# A minibinder against a soybean TRAF-type domain

The target is a TRAF-type domain-containing protein from Glycine max.

Target sequence: MEAVSDQDTSICTHCDRAIPAANIDLHYAHCSRKLEKCKVCGDMVPRKNAEDHYLSTHAPVSCSLCSETMERDILDIHKGENCPQRIVTCQFCEFPLPAIDLAEHQEVCGNRTELCHLCNKYVRLRERFSHEARCNGIQDSSVGTSRNVREAEREQVLEEAAAATE

Starting binder: GEEEEEEEEERRRRRRRRRRRRREELMELYMEAVSKFRTLDLKKAREYAREIMEELEKLLESAEDEVIRAFIEAFMERLDKIWERKRRRQ

This is the structural model for those sequences.
């Protein structure tokens, strides 16, 4: 049927489609007997398949982790993005744990320290990336003596920067 | 009624406590495993990997809910990757 035949059409009261008027009675007899409209999506499905359509497409499912009931179509998105029990990894130690526990774990984990073998100083895990970008590998072999030299070098660098600015 | 609501809330609290306890136990085990894979030679690391996976499989079999099961499974997968990295560097 082409667009030319939109004259002389009747609306099927069962499926709401425009049907040629010459065919409307035959269509309605088939449509009303064989098909039903899905109450959720509005699609016309065979009556013999209506329950399977609902169960496979619309029936609520429960997330096995958080027990929340939802539409089948969003279960995968929920498990990947919204489930509080989804498994995520700590940004500091890569330990896998449920998302709901992540913030508490990262607070404790970020304050743990590891020895930097380049400079022999303990660095908090939350500061490890910044430390690696700034660490030049200078070890302090004598805490009291080396400390004063480093302070003088920093002051000299700051003075040179200030003079260049002027 | 109210009694059913109180029992359900108590069951939720018990589940939360079990999950927290299991998380803490596995975190301690994780830190030990990372240290051992870093320091042991390959032969001893292989024996350790077998032993820890056997222990984790027992914990998985006795897991009380699906959240704990998913957690243990993710933990086993992470340890296997750490062990694979150790083998490749040796």

All structures and binding effects here are computed predictions, and none has been measured.

## Around the target's F95 strand

Round 1 tries F75H/R78F in the binder's third helix. F75 packs on the target's F95, while R78 lies against E94 and P96 and forms a salt bridge with E94. The way I see it, the pair is a predicted loss for binding. H75 touches F95 and P96, but F78 can only rest against E94. The missing charge pair is a plausible cause, though the replacements aren't tested separately.

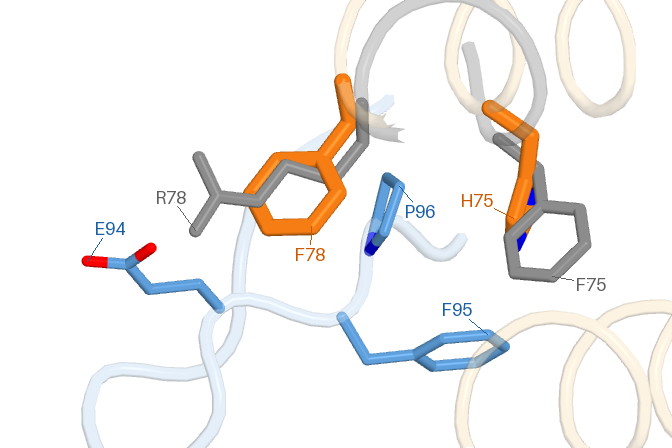
F75H/R78F beside the target's E94, F95 and P96, with old side chains in gray, new ones in orange and target residues in blue. Dashes in these pictures mark polar contacts in a single prediction; the description keeps to bonds found in a majority of the models.

Round 2 makes R23V in the first helix, where the arginine packs on the target's L97 and D101 and forms salt bridges with D101 and E104. Applied to the starting binder, it yields a far looser predicted binder. No reliable pose emerges. Valine is short and neutral, and in this setting probably nothing makes up for the arginine's contacts.

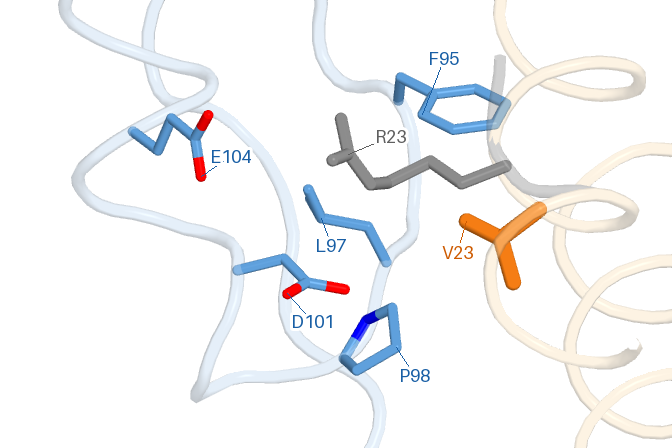
R23V with the target's F95, L97, P98, D101 and E104.

Round 3 swaps the same salt-bridging arginine for an acid, R23D. Introducing it sharply lowers predicted affinity, again without a convincing pose. Aspartate would bring negative charge toward the target's D101 and E104, likely turning attraction into repulsion.

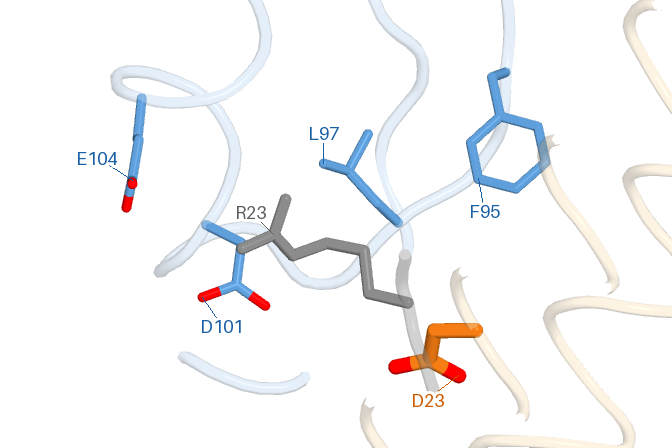
R23D with the target's F95, L97, D101 and E104.

Round 4 pairs R19Q/F75Q. R19 only grazes the target's L65 and Q85, and F75 rests on F95. The pair leaves the binder weaker in the prediction. Q19 makes no lasting contact, Q75 just brushes P96, and the pose moves. The binder's R38 gains a salt bridge with the target's E114, but its F71 slips off F95. Thinner hydrophobic cover around that ring may be the cost.

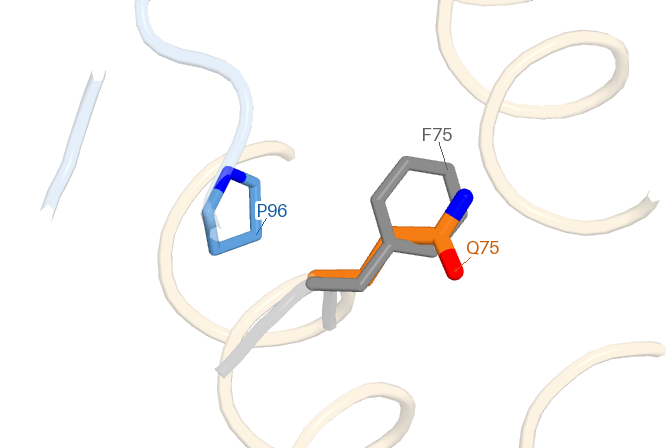
F75Q near the target's P96, with the old binder laid onto the new pose.

## Along the first helix

Round 5 tries V34R/E51M, at binder positions that have no stable contact with the target. I read this as a predicted gain for binding, and it becomes the baseline. R34 hydrogen-bonds to the backbone of the target's C93 and forms a salt bridge with E114, despite the like charge of R128 nearby. The pose shifts, bringing the binder's Y30 against C93 and E94 and its M27 against R112. Since M51 still makes no steady contact, R34 is the likelier contributor, but neither is tested alone.

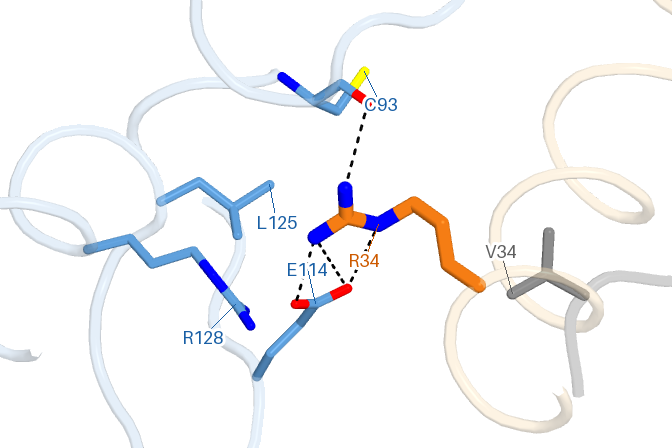
V34R among the target's C93, E114, L125 and R128.

Round 6 reverses charges with R23E/R34E. In the baseline, R23 pairs with the target's D101 and R34 with E114. The combination yields a looser binder in the model. E23 still packs on L97 and D101 but now sets acid beside acid. E34 loses steady contact, and the binder's R38 lets go of E114. Both replacements plausibly clash with the target's negative charges.

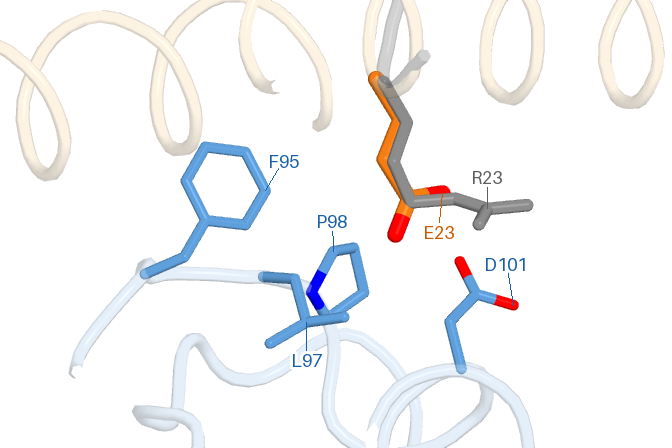
R23E with the target's F95, L97, P98 and D101.

Round 7 makes R20E/M31R. R20 forms a salt bridge with the target's E104, and M31 lightly touches E114 and L125. Introducing the pair lowers predicted affinity. E20 makes no lasting contact, while R31 packs against the target's R112, another positive charge. The pose moves, and the binder's M27 comes off R112. The lost bridge, the repulsion or both could be responsible.

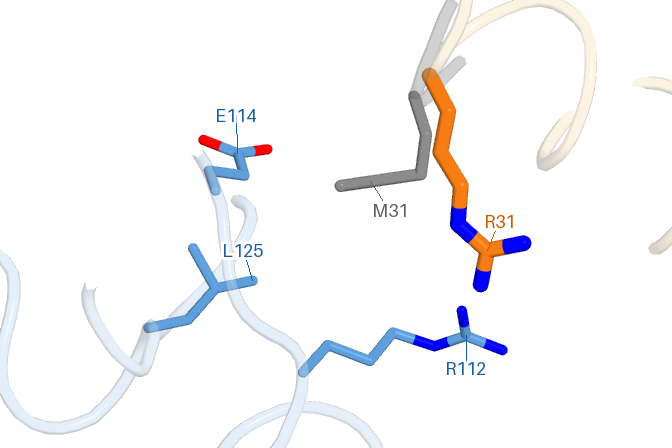
M31R near the target's R112, E114 and L125.

Round 8 tries R23H, replacing the arginine that lies on the target's L97 and pairs with D101. It leaves the binder weaker by prediction. Histidine merely skims F95. Shorter and mostly uncharged, it seems to give up the salt bridge without gaining useful packing.

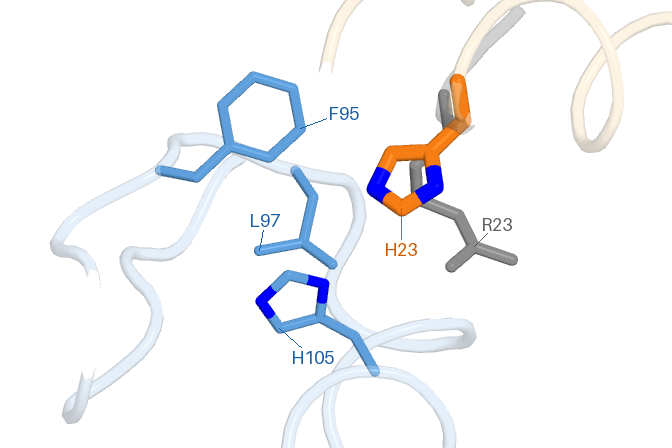
R23H with the target's F95, L97 and H105, the old binder laid onto the new pose.

Round 9 combines L26E/M31V. L26 packs on the target's F95, and M31 sits at the fringe of E114 and L125. To my eye this is a large predicted loss, with no dependable pose. Putting a charge against a hydrophobic ring is the obvious suspect, although the shorter V31 may share the blame.

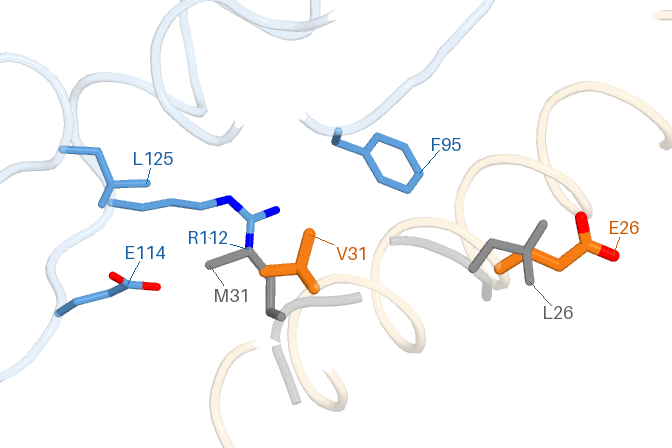
L26E/M31V with the target's F95, R112, E114 and L125, the variant laid onto the earlier design's pose.

## The third helix and the target's P96

Round 10 makes A74I, where the binder's alanine packs on the target's I87 and P96. It yields a looser predicted binder. Isoleucine touches the same residues, but the pose shifts, and the binder's R20 loses its salt bridge with the target's E104 while M27 leaves R112. The extra bulk may wedge the partners into a poorer fit.

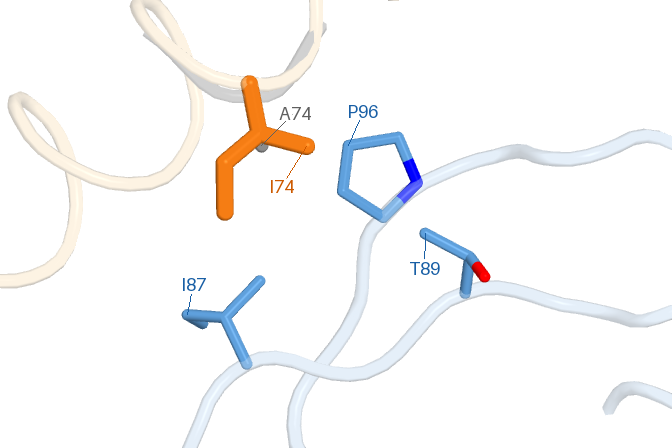
A74I beside the target's I87, T89 and P96, with the old binder laid onto the new pose.

Round 11 tries T39I/R78Y. T39 touches the target's H117, and R78 packs on E94 and P96 while pairing with E94's charge. Introducing these lowers the computed affinity. I39 keeps H117, and Y78 spreads across T89, E94 and P96, but the salt bridge is gone and the binder's L26 leaves F95. As in round 1, a ring seems a poor substitute for R78, though neither round isolates it.

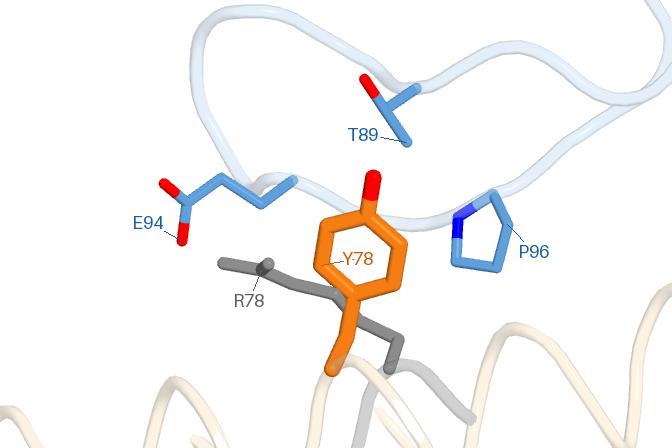
R78Y against the target's T89, E94 and P96.

## The target's C93–F95 backbone

Round 12 makes R23L/Y30I. R23 contacts the target's L97 and D101. Y30 packs along C93, E94 and F95 and hydrogen-bonds to the backbone of C93 and E94. The pair leaves a much weaker predicted binder with no trustworthy pose. Neither new side chain can hydrogen-bond, so losing polar anchors is a reasonable guess.

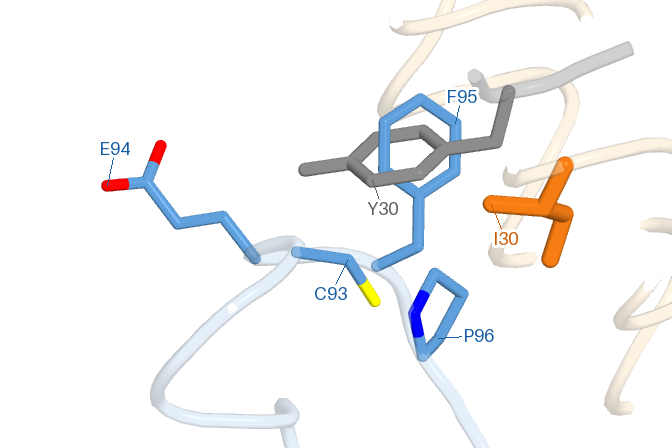
Y30I with the target's C93, E94, F95 and P96.

Round 13 changes that backbone-bonded tyrosine alone, with Y30H. As I see it, this is a predicted gain, and it is carried into the baseline. H30 hydrogen-bonds to the backbone of the target's C93 and F95 and packs on F95. The binder's R34 also settles against C93, although its R20 loses the bridge to E104. A compact polar ring probably fits this stretch of backbone more closely.

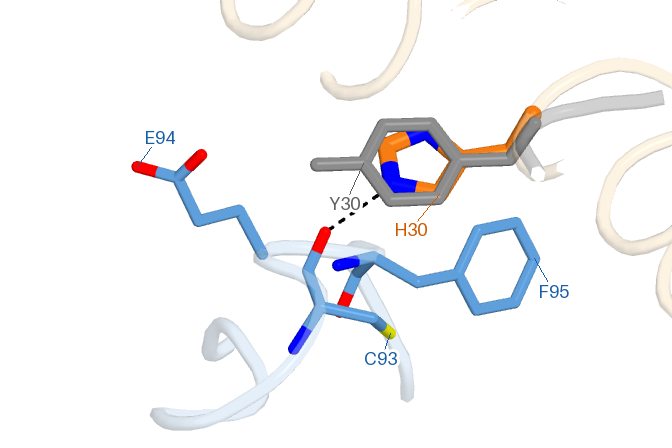
Y30H beside the target's C93, E94 and F95.

## The second helix

Round 14 tries K44E, at a binder position with no regular target contact. It yields a binder predicted to be about equivalent, so the baseline stays. E44 makes no steady contact either, which likely explains why reversing the charge matters so little.

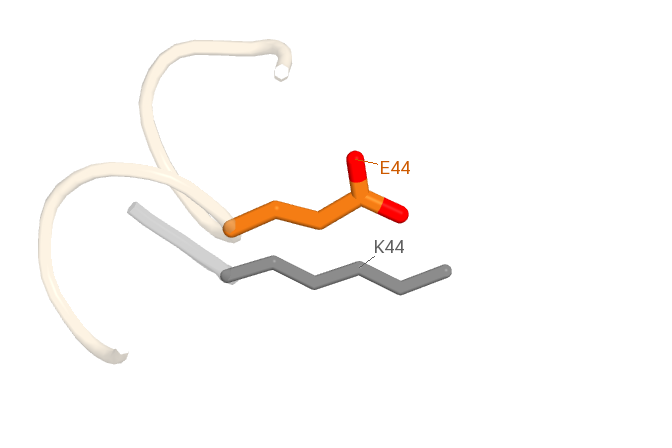
K44E, with no target residue close enough to be drawn.

## Between the target's F95 and P98

Round 15 pairs R23V/F71V. R23 now packs on the target's P98 and forms a salt bridge with D101, while F71 covers F95, P96 and L97. Introducing both raises predicted affinity, and both are kept. V23 packs on F95, and V71 on F95 and P98. The binder's M31 gains C93 and R112, while its F75 leaves F95 and P96.

R23V alone fared very badly in round 2, so context matters. Trimming F71 may let both valines close around the target's F95, but the replacements kept from rounds 5 and 13 could also contribute.

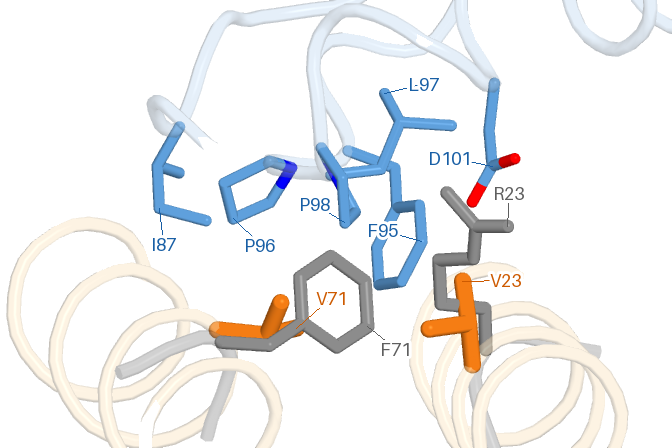
R23V/F71V with the target's I87, F95, P96, L97, P98 and D101, the old binder laid onto the new pose.

## What this target wants

The best design carries R23V/Y30H/V34R/E51M/F71V. It has a confidently modelled interface and is predicted to bind far better than the start.

Final binder: GEEEEEEEEERRRRRRRRRRRRVEELMELHMEARSKFRTLDLKKAREYARMIMEELEKLLESAEDEVIRAVIEAFMERLDKIWERKRRRQ

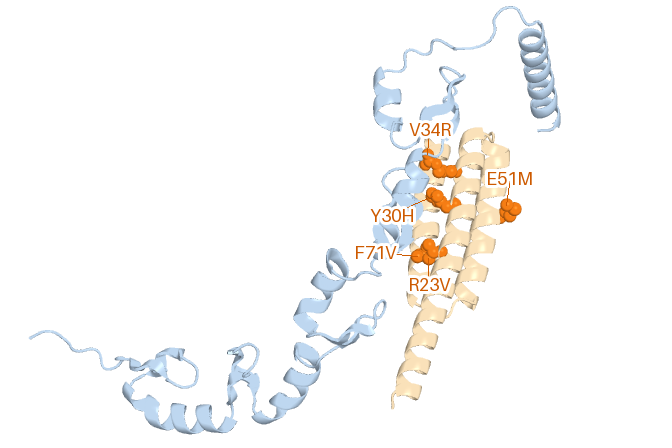
The final complex, with the target in pale blue, the binder in pale orange and the side chains that differ from the start as orange spheres.

The predictions favor a hydrophobic cluster around the target's F95, supplied by the binder's V23, L26, M27 and V71. Next to it, they favor a small polar ring at binder position 30, hydrogen-bonding to the backbone of the target's C93 and F95. Modest side chains suit the rest of the third helix's contact face, with V67 on the target's L65, Q85 and P98, A70 on I87, and A74 on P96.

Around this core, the models favor complementary charges. The binder's R34 and R38 meet the target's E114, its R78 meets E94, and its E28 meets R112.

The predictions argue against acids at binder position 23, bulk at 74, and removing R23 without other changes. With less certainty, because these came in pairs, they also disfavor acids at 26 or 34, arginine at 31 and aromatic rings at 78.